# Sequence Variation in a Minibinder Against a DUF5615 Domain-Containing Protein

Target, an archaeal DUF5615 domain-containing protein: MGKDEFFSEVVLDEDVPIQIGYKLEGRDIEILSHESSASDKEVLSFAVESEAPLLTKDEDFRERNEEFEHFGILIDNQMHLRDWNLVADTIEKILENIPKEDLRDNVWRVSDYYGVF

Starting binder, a 77-residue minibinder: NKVEKKIDNLVEKAKSLAQKYKKNKEIIKSFFKALVYQLKYKKAKEKGDKEKEKEFEKKAFDSLDFFFSLVKKAASQ

Structure prediction before any mutation:
Amino acid sequence: MGKDEFFSEVVLDEDVPIQIGYKLEGRDIEILSHESSASDKEVLSFAVESEAPLLTKDEDFRERNEEFEHFGILIDNQMHLRDWNLVADTIEKILENIPKEDLRDNVWRVSDYYGVF
Amino acid sequence: NKVEKKIDNLVEKAKSLAQKYKKNKEIIKSFFKALVYQLKYKKAKEKGDKEKEKEFEKKAFDSLDFFFSLVKKAASQ
Repeated sequence: MGKDEFFSEVVLDEDVPIQIGYKLEGRDIEILSHESSASDKEVLSFAVESEAPLLTKDEDFRERNEEFEHFGILIDNQMHLRDWNLVADTIEKILENIPKEDLRDNVWRVSDYYGVF
Repeated sequence: NKVEKKIDNLVEKAKSLAQKYKKNKEIIKSFFKALVYQLKYKKAKEKGDKEKEKEFEKKAFDSLDFFFSLVKKAASQ
């Protein structure tokens, strides 16, 4: 009945402020974290192994989109400049409204959707 | 490229209307559907996949037409 149609989990790159993670958990989004500093390939591989989208501040992940199949890359290089509730709200809406099959293998710039909700 | 610009312009207009009607779940859902097809269109065009480009061009315009029809209905209430 569509219960696995949308992601309710995300891998956070280590650059993502921990408070963003807390706010996402408050919205019933499971946070998966890599344990140590890692290359872009290692972080993306962890997200793929976890079958989850990746949230990162690093625009260099756009290049990784073409190198690997993945479950979606959410990029926000402005999150440190914003109300983190706004960031978390926007991520929640992206995950709620874009099915897994459409989110995967694409890069989504989160800041493009601020204020829509 | 005129088609891409037209889709981009319509999506920007749709984004503004989605913000105005943000409490309307049908309008918001249809806005995200249009975003998905805009992205798929651009991806197909970048890869040179002409068959997918044509498919997603049609889907992008169809989803935008549907979105605007929902907005028009909401505005008349």

Everything described here, structures and binding outcomes alike, is computed; none of it comes from an assay.

The target site combines helical residues (among them Lys93, Ile94, Asn97, Asp102, Asp112 and Tyr113), the strand residues Asn106, Val107 and Trp108, and a C-terminal tail ending in Val116 and Phe117. It therefore offers apolar and aromatic surface edged with acidic groups.

The starting binder meets this site mainly through helix 2. Its Phe32 sits among the target's Lys93, Ile94, Asn97, Ile98 and Phe117. Leu35 contacts Tyr113, Val36 contacts Ile98 and Asp102, and Leu39 contacts Asn106 and Trp108. Lys40 forms a salt bridge with Asp102, and Lys43 hydrogen-bonds to the backbone of Asp105. From helix 1, Lys15 and Gln19 reach the target's tail. Each variant below is compared with the incumbent, the best design up to that point.

## 1. Lys22Pro/Ile28Phe/Phe32His/Lys43Arg

If Lys22Pro/Ile28Phe/Phe32His/Lys43Arg is introduced into the binder, binding to the target is predicted to weaken. The starting design remains the incumbent. In it, Lys22, Ile28 and Phe32 all touch the target's Phe117, while Lys43 bonds to the Asp105 backbone. The variant has no reliably modelled pose, so its new contacts are unknown. One plausible factor is that histidine is smaller and more polar than the phenylalanine it replaces in a largely apolar setting, but the four mutations are not separated.

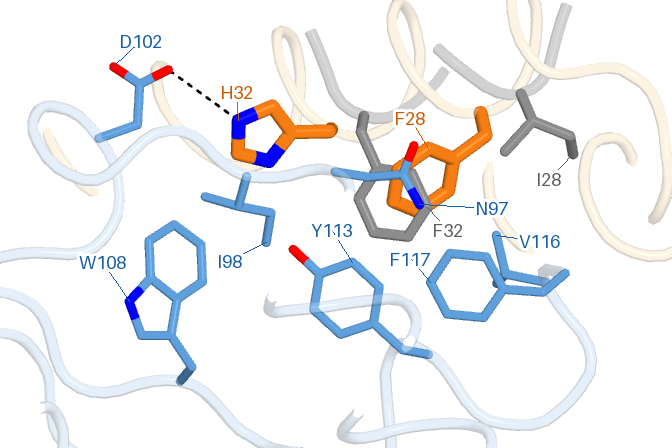
Close-up of Phe32His and Ile28Phe, with the old side chains in gray, the new ones in orange, and target residues including Ile98, Tyr113 and Phe117 in blue. Here and below, any dashes link polar atoms that lie close in one sampled model; the discussion ignores those that don't recur across predictions.

## 2. Ala18Phe/Lys43Asn

As a variant of the incumbent, Ala18Phe/Lys43Asn is a weaker predicted binder of the target, and neither mutation is kept. Ala18, on helix 1, only grazes the target's Val116; Lys43, on helix 2, hydrogen-bonds to the backbone of Asp105. The model does not settle on a dependable placement for the variant. Asparagine is shorter than lysine and uncharged, which may cost the Asp105 contact, though the much bulkier Phe18 could equally be responsible.

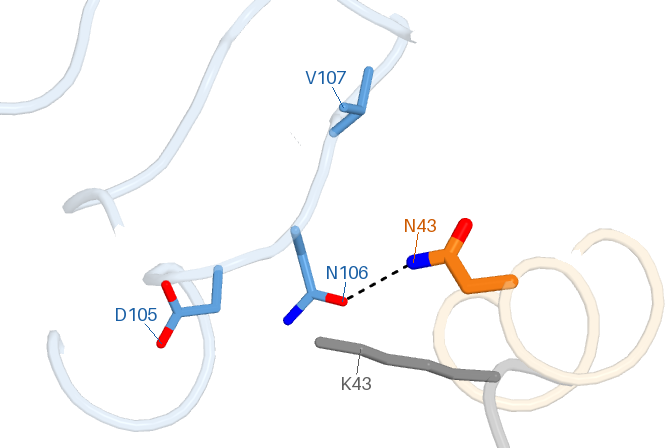
Close-up of Lys43Asn near the target's Asp105, Asn106 and Val107.

## 3. Phe32Asp/Leu39Tyr/Lys47Gln

Once the Phe32Asp/Leu39Tyr/Lys47Gln variant is adopted, the binder is expected to bind the target more loosely, so the incumbent stands. All three positions lie on helix 2. Phe32 covers the target's Ile94, Ile98 and Phe117, Leu39 contacts Asn106 and Trp108, and Lys47 makes slight contact with Glu66. The variant's own interface cannot be read with confidence. Replacing a broad aromatic ring with a small, charged aspartate probably suits the apolar part of this site poorly, but the contributions of Tyr39 and Gln47 remain unresolved.

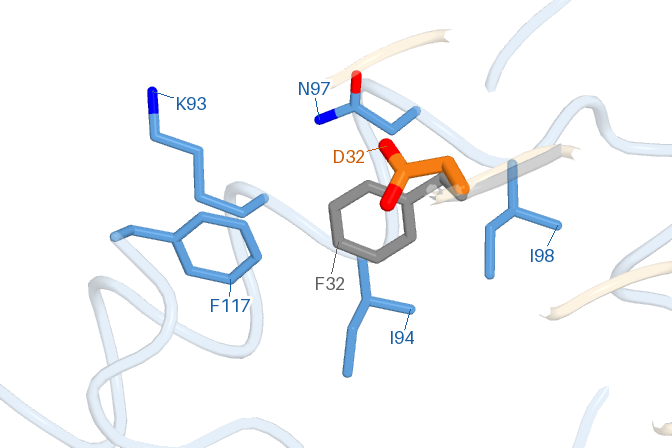
Close-up of Phe32Asp, with the variant laid onto the earlier design's pose, near the target's Lys93, Ile94, Asn97, Ile98 and Phe117.

## 4. Lys29Arg/Lys40Tyr

Against the target, Lys29Arg/Lys40Tyr makes for a better binder by prediction, and both mutations are carried forward in a new incumbent. Lys29 had only brushed the target's Asn97. Arg29 contacts Phe6 and Asn97 and hydrogen-bonds to both Asn97 and the backbone of Glu96. At position 40, the salt bridge with Asp102 gives way to a hydrogen bond and packing against the same residue. Elsewhere, Lys43 loses its bond to the Asp105 backbone. Arginine's capacity for several hydrogen bonds may explain part of the gain, but the pair is not separated here.

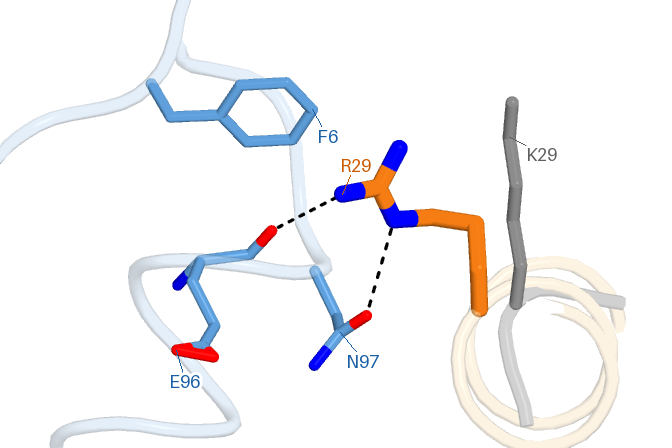
Close-up of Lys29Arg near the target's Phe6, Glu96 and Asn97.

## 5. Ile28Phe/Leu35Lys

According to the structural model, Ile28Phe/Leu35Lys greatly decreases predicted binding to the target. The incumbent is unchanged. Its Ile28 lies at the edge of the interface, lightly touching the target's Asn97 and Val116, whereas Leu35 packs against Tyr113. No trustworthy pose emerges for the variant. A charged lysine is likely to be a poor substitute for leucine beside an aromatic ring, although the larger Phe28 may also contribute.

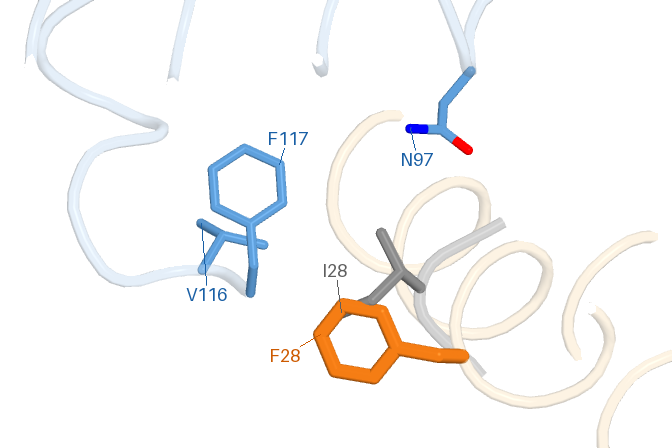
Close-up of Ile28Phe near the target's Asn97, Val116 and Phe117.

## 6. Gln19Lys/Gln38Arg/Leu39His/Ser69Asn

The entry for Gln19Lys/Gln38Arg/Leu39His/Ser69Asn lists its predicted effect on binding as favorable, and all four mutations join the incumbent. Lys19 keeps contact with the target's Val116 but gives up Gln19's hydrogen bond to the Gly115 backbone. His39 still packs on Trp108 and now hydrogen-bonds to Asn106. Positions 38 and 69 have no steady target contact before or after, and Lys22 loses its contacts with Phe117. Histidine's mix of ring and polar groups suits a site that pairs tryptophan with asparagine, a likely but unproven source of the improvement.

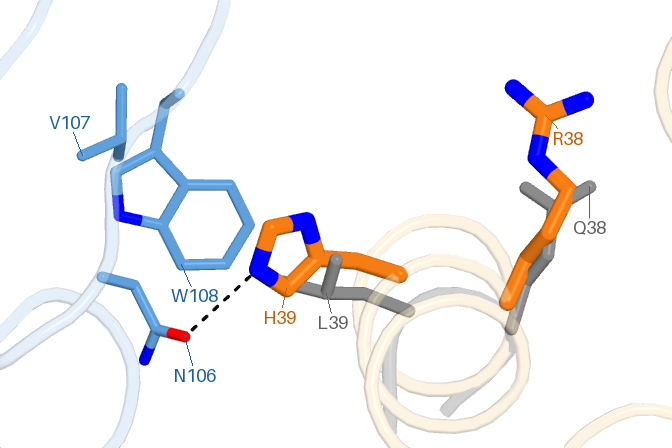
Close-up of Leu39His and Gln38Arg near the target's Asn106, Val107 and Trp108.

## 7. Lys19Phe/Ile28Thr/Phe32Leu/Leu35Asn

If Lys19Phe/Ile28Thr/Phe32Leu/Leu35Asn is introduced into the binder, binding to the target is predicted to weaken severely. None of the four is retained. In the incumbent, Lys19 contacts the target's Val116, Ile28 lies close to the tail, Phe32 spans the surface from Lys93 to Phe117, and Leu35 meets Tyr113. The variant's placement is too uncertain to interpret. Loss of apolar surface at positions 32 and 35 together is a reasonable explanation, but the individual effects cannot be divided.

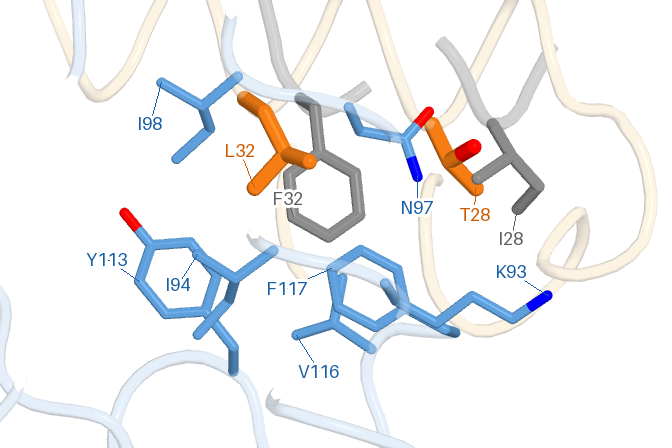
Close-up of Phe32Leu and Ile28Thr near target residues including Ile94, Ile98, Tyr113 and Phe117.

## 8. Arg29His/Val36Met/His39Leu/Tyr40Met

As a variant of the incumbent, Arg29His/Val36Met/His39Leu/Tyr40Met is a far weaker predicted binder of the target, and the incumbent stays in place. There, Arg29 bonds to the target's Asn97 and the Glu96 backbone, His39 to Asn106, and Tyr40 to Asp102; Val36 packs among Ile98, Asp102 and Trp108. With the variant, the model gives no firm interface. Leucine and methionine are much less able to hydrogen-bond than histidine and tyrosine, which may matter here, but four simultaneous changes leave the cause open.

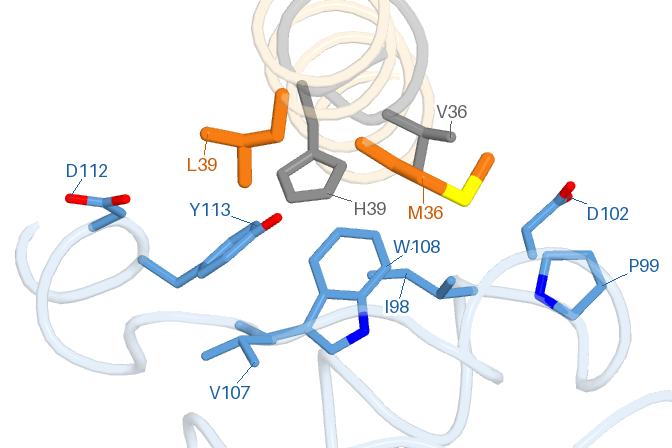
Close-up of Val36Met and His39Leu near target residues including Ile98, Asp102, Trp108 and Tyr113.

## 9. Leu35Arg

Once the Leu35Arg variant is adopted, the binder is expected to bind the target much more loosely, so Leu35 is kept. This mutation stands alone, which ties the predicted loss directly to position 35. Leu35 packs on the target's Tyr113 from helix 2; with arginine there, the pose is no longer credible. The likely reason is that a long, charged side chain poorly replaces a compact apolar one at this contact.

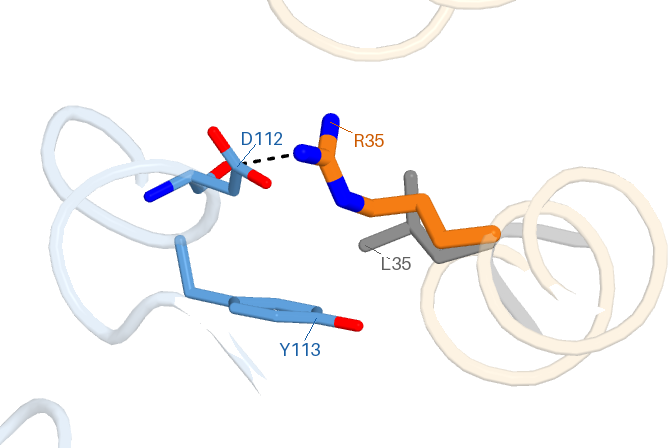
Close-up of Leu35Arg near the target's Asp112 and Tyr113.

## 10. Phe32Tyr

Against the target, Phe32Tyr makes for an essentially unchanged binder by prediction, and the incumbent keeps its phenylalanine. Tyr32 retains contact with the target's Lys93, Ile94, Asn97, Ile98 and Tyr113. It loses Phe117, which Lys22 now touches instead. The shared aromatic ring probably accounts for the tolerance: tyrosine adds a hydroxyl group but preserves most of the bulk.

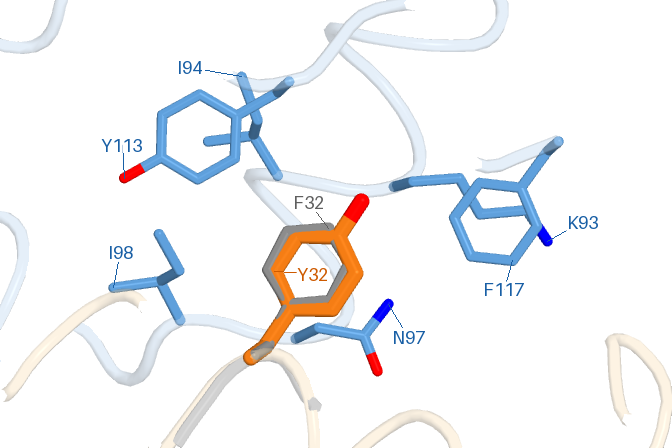
Close-up of Phe32Tyr near the target's Lys93, Ile94, Asn97, Ile98, Tyr113 and Phe117.

## 11. Phe31Leu/Tyr40Lys

According to the structural model, Phe31Leu/Tyr40Lys leaves predicted binding to the target about the same, and neither mutation is carried forward. Leu31 still packs on the target's Val116, as Phe31 does. Lys40 exchanges tyrosine's hydrogen bonds and packing at Asp102 for a salt bridge. Both replacements preserve a suitable interaction, apolar at one position and polar at the other, which fits the small net effect.

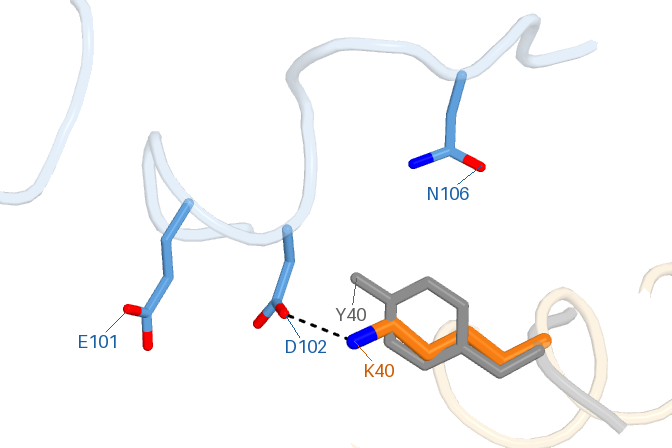
Close-up of Tyr40Lys near the target's Glu101, Asp102 and Asn106.

## 12. Lys19Ala/Phe32Glu/Leu35Met

The entry for Lys19Ala/Phe32Glu/Leu35Met lists its predicted effect on binding as strongly unfavorable. The incumbent holds. Its Lys19 contacts the target's Val116, Phe32 occupies the broad patch around Ile98 and Phe117, and Leu35 packs on Tyr113. The variant has no well-determined pose. Glutamate's charge and lack of an aromatic ring make it a likely liability at position 32, yet Ala19 and Met35 cannot be excluded as contributors.

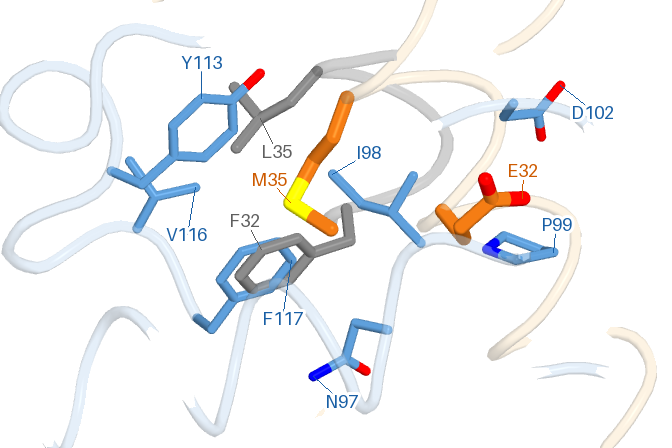
Close-up of Phe32Glu and Leu35Met near target residues including Ile98, Asp102, Tyr113 and Phe117.

## 13. Phe32Tyr/His39Asn

If Phe32Tyr/His39Asn is introduced into the binder, binding to the target is predicted to weaken greatly, and the incumbent is retained. Tyr32 keeps most of the phenylalanine's contacts. Asn39 still touches the target's Trp108 but loses the hydrogen bond to Asn106. Arg29 also loses its interactions with Asn97 and the Glu96 backbone, while Arg38 gains a salt bridge with Asp112. Because Phe32Tyr alone is nearly neutral, suspicion falls on His39Asn, perhaps through loss of the aromatic ring, or on the combination.

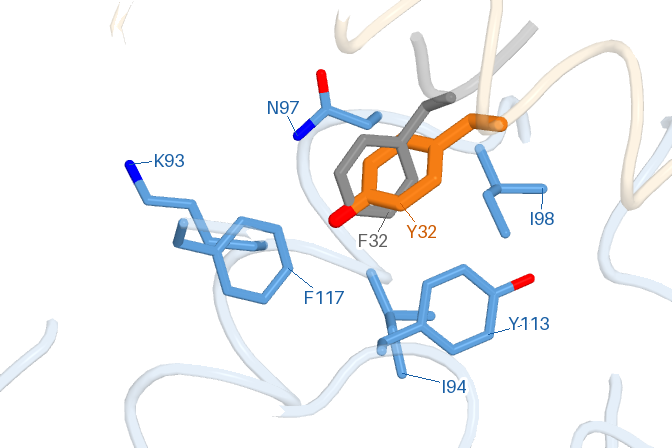
Close-up of Phe32Tyr near the target's Lys93, Ile94, Asn97, Ile98, Tyr113 and Phe117.

## 14. Ala18Phe/Arg29Lys/Phe32Val/His39Leu

As a variant of the incumbent, Ala18Phe/Arg29Lys/Phe32Val/His39Leu is a far weaker predicted binder of the target. All four mutations are set aside. They affect the marginal Ala18 contact with the target's Val116, Arg29's bonds near Glu96 and Asn97, the wide Phe32 contact, and His39's bond to Asn106. The resulting interface is not defined well enough to describe. Valine is apolar but much smaller than phenylalanine, so lost coverage at position 32 is one possible cause among four.

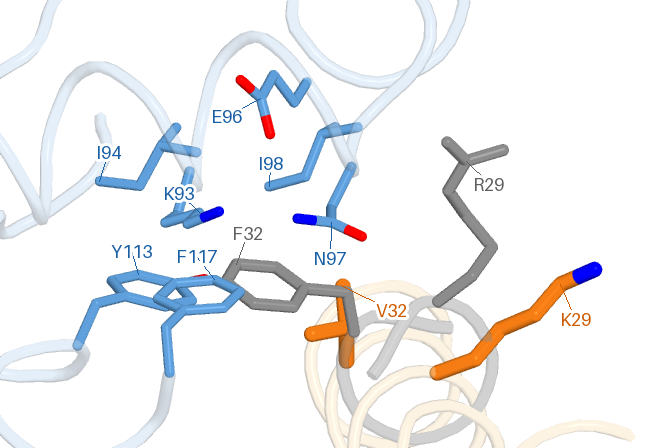
Close-up of Phe32Val and Arg29Lys near target residues including Glu96, Asn97, Ile98 and Phe117.

## 15. Lys42Arg

Once the Lys42Arg variant is adopted, the binder is expected to bind the target more tightly, and Arg42 enters the incumbent. Lys42 has no steady target contact; Arg42 comes just within reach of the target's Asp112. His39 additionally packs on Asn106, and Lys47 forms a salt bridge with Glu66. As the only mutation, Lys42Arg can be credited with the predicted gain. Attraction between arginine and the nearby aspartate is a plausible reason, although the direct contact is slight.

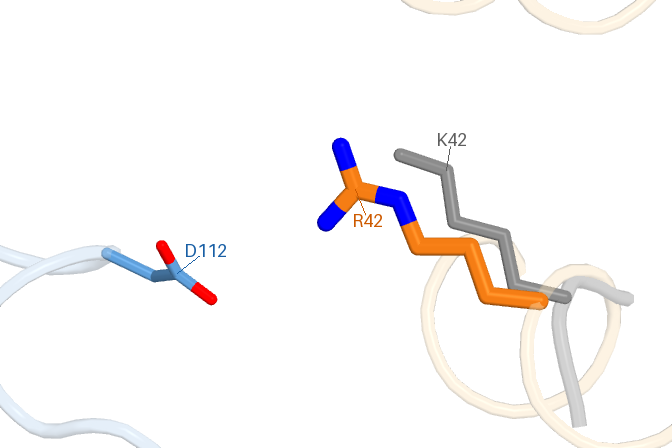
Close-up of Lys42Arg near the target's Asp112.

## 16. Lys5Arg/Asp8Glu/Ala74Val

Against the target, Lys5Arg/Asp8Glu/Ala74Val makes for a better binder by prediction, and all three mutations are carried forward. None of these positions, two on helix 1 and one on helix 3, touches the target before or after. The binder's Glu46 gains a salt bridge with the target's Arg62, but the contacts do not show how the distant mutations would produce it. The improvement is therefore unexplained.

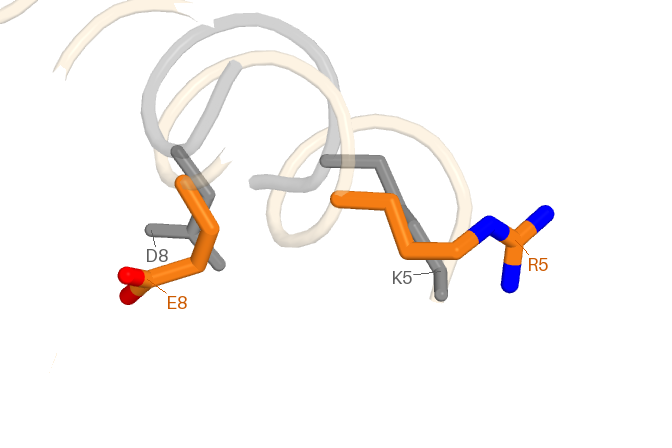
Close-up of Lys5Arg and Asp8Glu, with no target residue near enough to be drawn.

## 17. Asn1Ser/Ala34Ser/Glu57Ala

According to the structural model, Asn1Ser/Ala34Ser/Glu57Ala leaves predicted binding to the target about the same, so the incumbent is unchanged. The three positions make no steady target contact in either design. The salt bridge between the binder's Glu46 and the target's Arg62 disappears without a clear penalty, which suggests that it contributes little on its own.

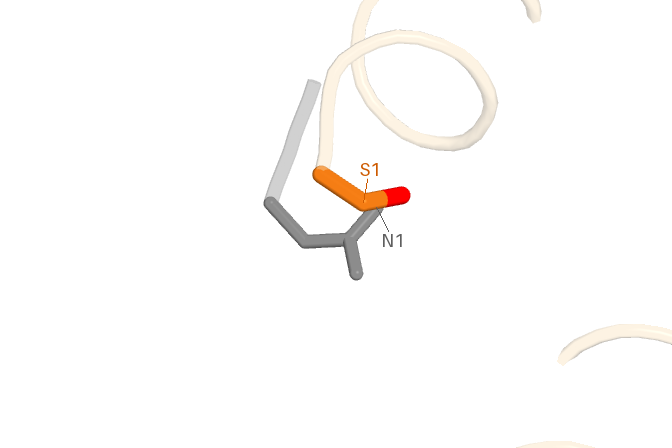
Close-up of Asn1Ser, with no target residue near enough to be drawn.

## 18. Lys13Glu/Lys23Asp/Ile28Val

The entry for Lys13Glu/Lys23Asp/Ile28Val lists its predicted effect on binding as close to null, and the incumbent is retained. Positions 13 and 23 stay clear of the target despite their reversed charge. Val28 packs on the target's Phe117, where Ile28 only skims Asn97 and Val116, and the Glu46 salt bridge with Arg62 is again absent. Valine and isoleucine are both compact and apolar, which probably explains why the exchange is tolerated.

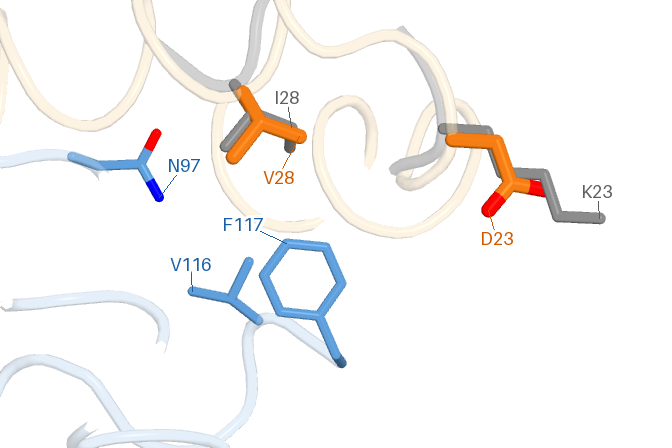
Close-up of Ile28Val and Lys23Asp near the target's Asn97, Val116 and Phe117.

## The final design and what the target favors

The best design overall is the Lys5Arg/Asp8Glu/Ala74Val variant, which also carries the mutations adopted earlier. It is predicted to bind far better than the starting design.

Final binder: NKVERKIENLVEKAKSLAKKYKKNKEIIRSFFKALVYRHYYRKAKEKGDKEKEKEFEKKAFDSLDFFFNLVKKVASQ

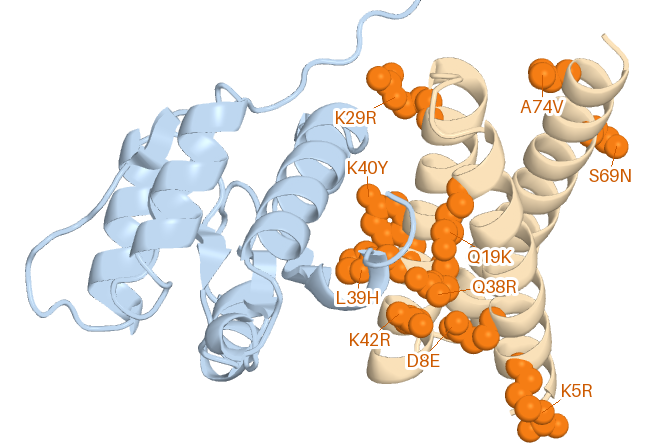
The whole final complex, with the target in pale blue, the binder in pale orange, and side chains that differ from the start as orange spheres.

The predictions favor a binder whose helix 2 carries most of the interface. Position 35 gives the clearest lesson: it needs leucine against the target's Tyr113. Arginine alone is strongly disfavored, and lysine, asparagine and methionine all appear in variants that fare far worse. Position 32 favors a large aromatic side chain across Ile94, Ile98 and Tyr113. Phenylalanine and tyrosine are nearly equivalent, while smaller or acidic replacements occur only in weaker variants, always with other mutations.

Around this apolar center, polar side chains need to match their neighbors. Arginine at position 29 suits Asn97 and the Glu96 backbone, and histidine at position 39 suits Asn106 and Trp108, though neither benefit is isolated. Position 40 accepts tyrosine or lysine beside Asp102. Arginine at position 42 is favored on its own evidence, and in the final model it forms a salt bridge with Asp112. Lysine at position 43 reaches Asp105 and Asn106; its replacements appear only in weaker combinations.

At the edges, position 31 accepts phenylalanine or leucine against Val116, and position 28 accepts isoleucine or valine. What to avoid, above all, is charge at position 35, and probably also acidic groups at position 32 and loss of the histidine at position 39.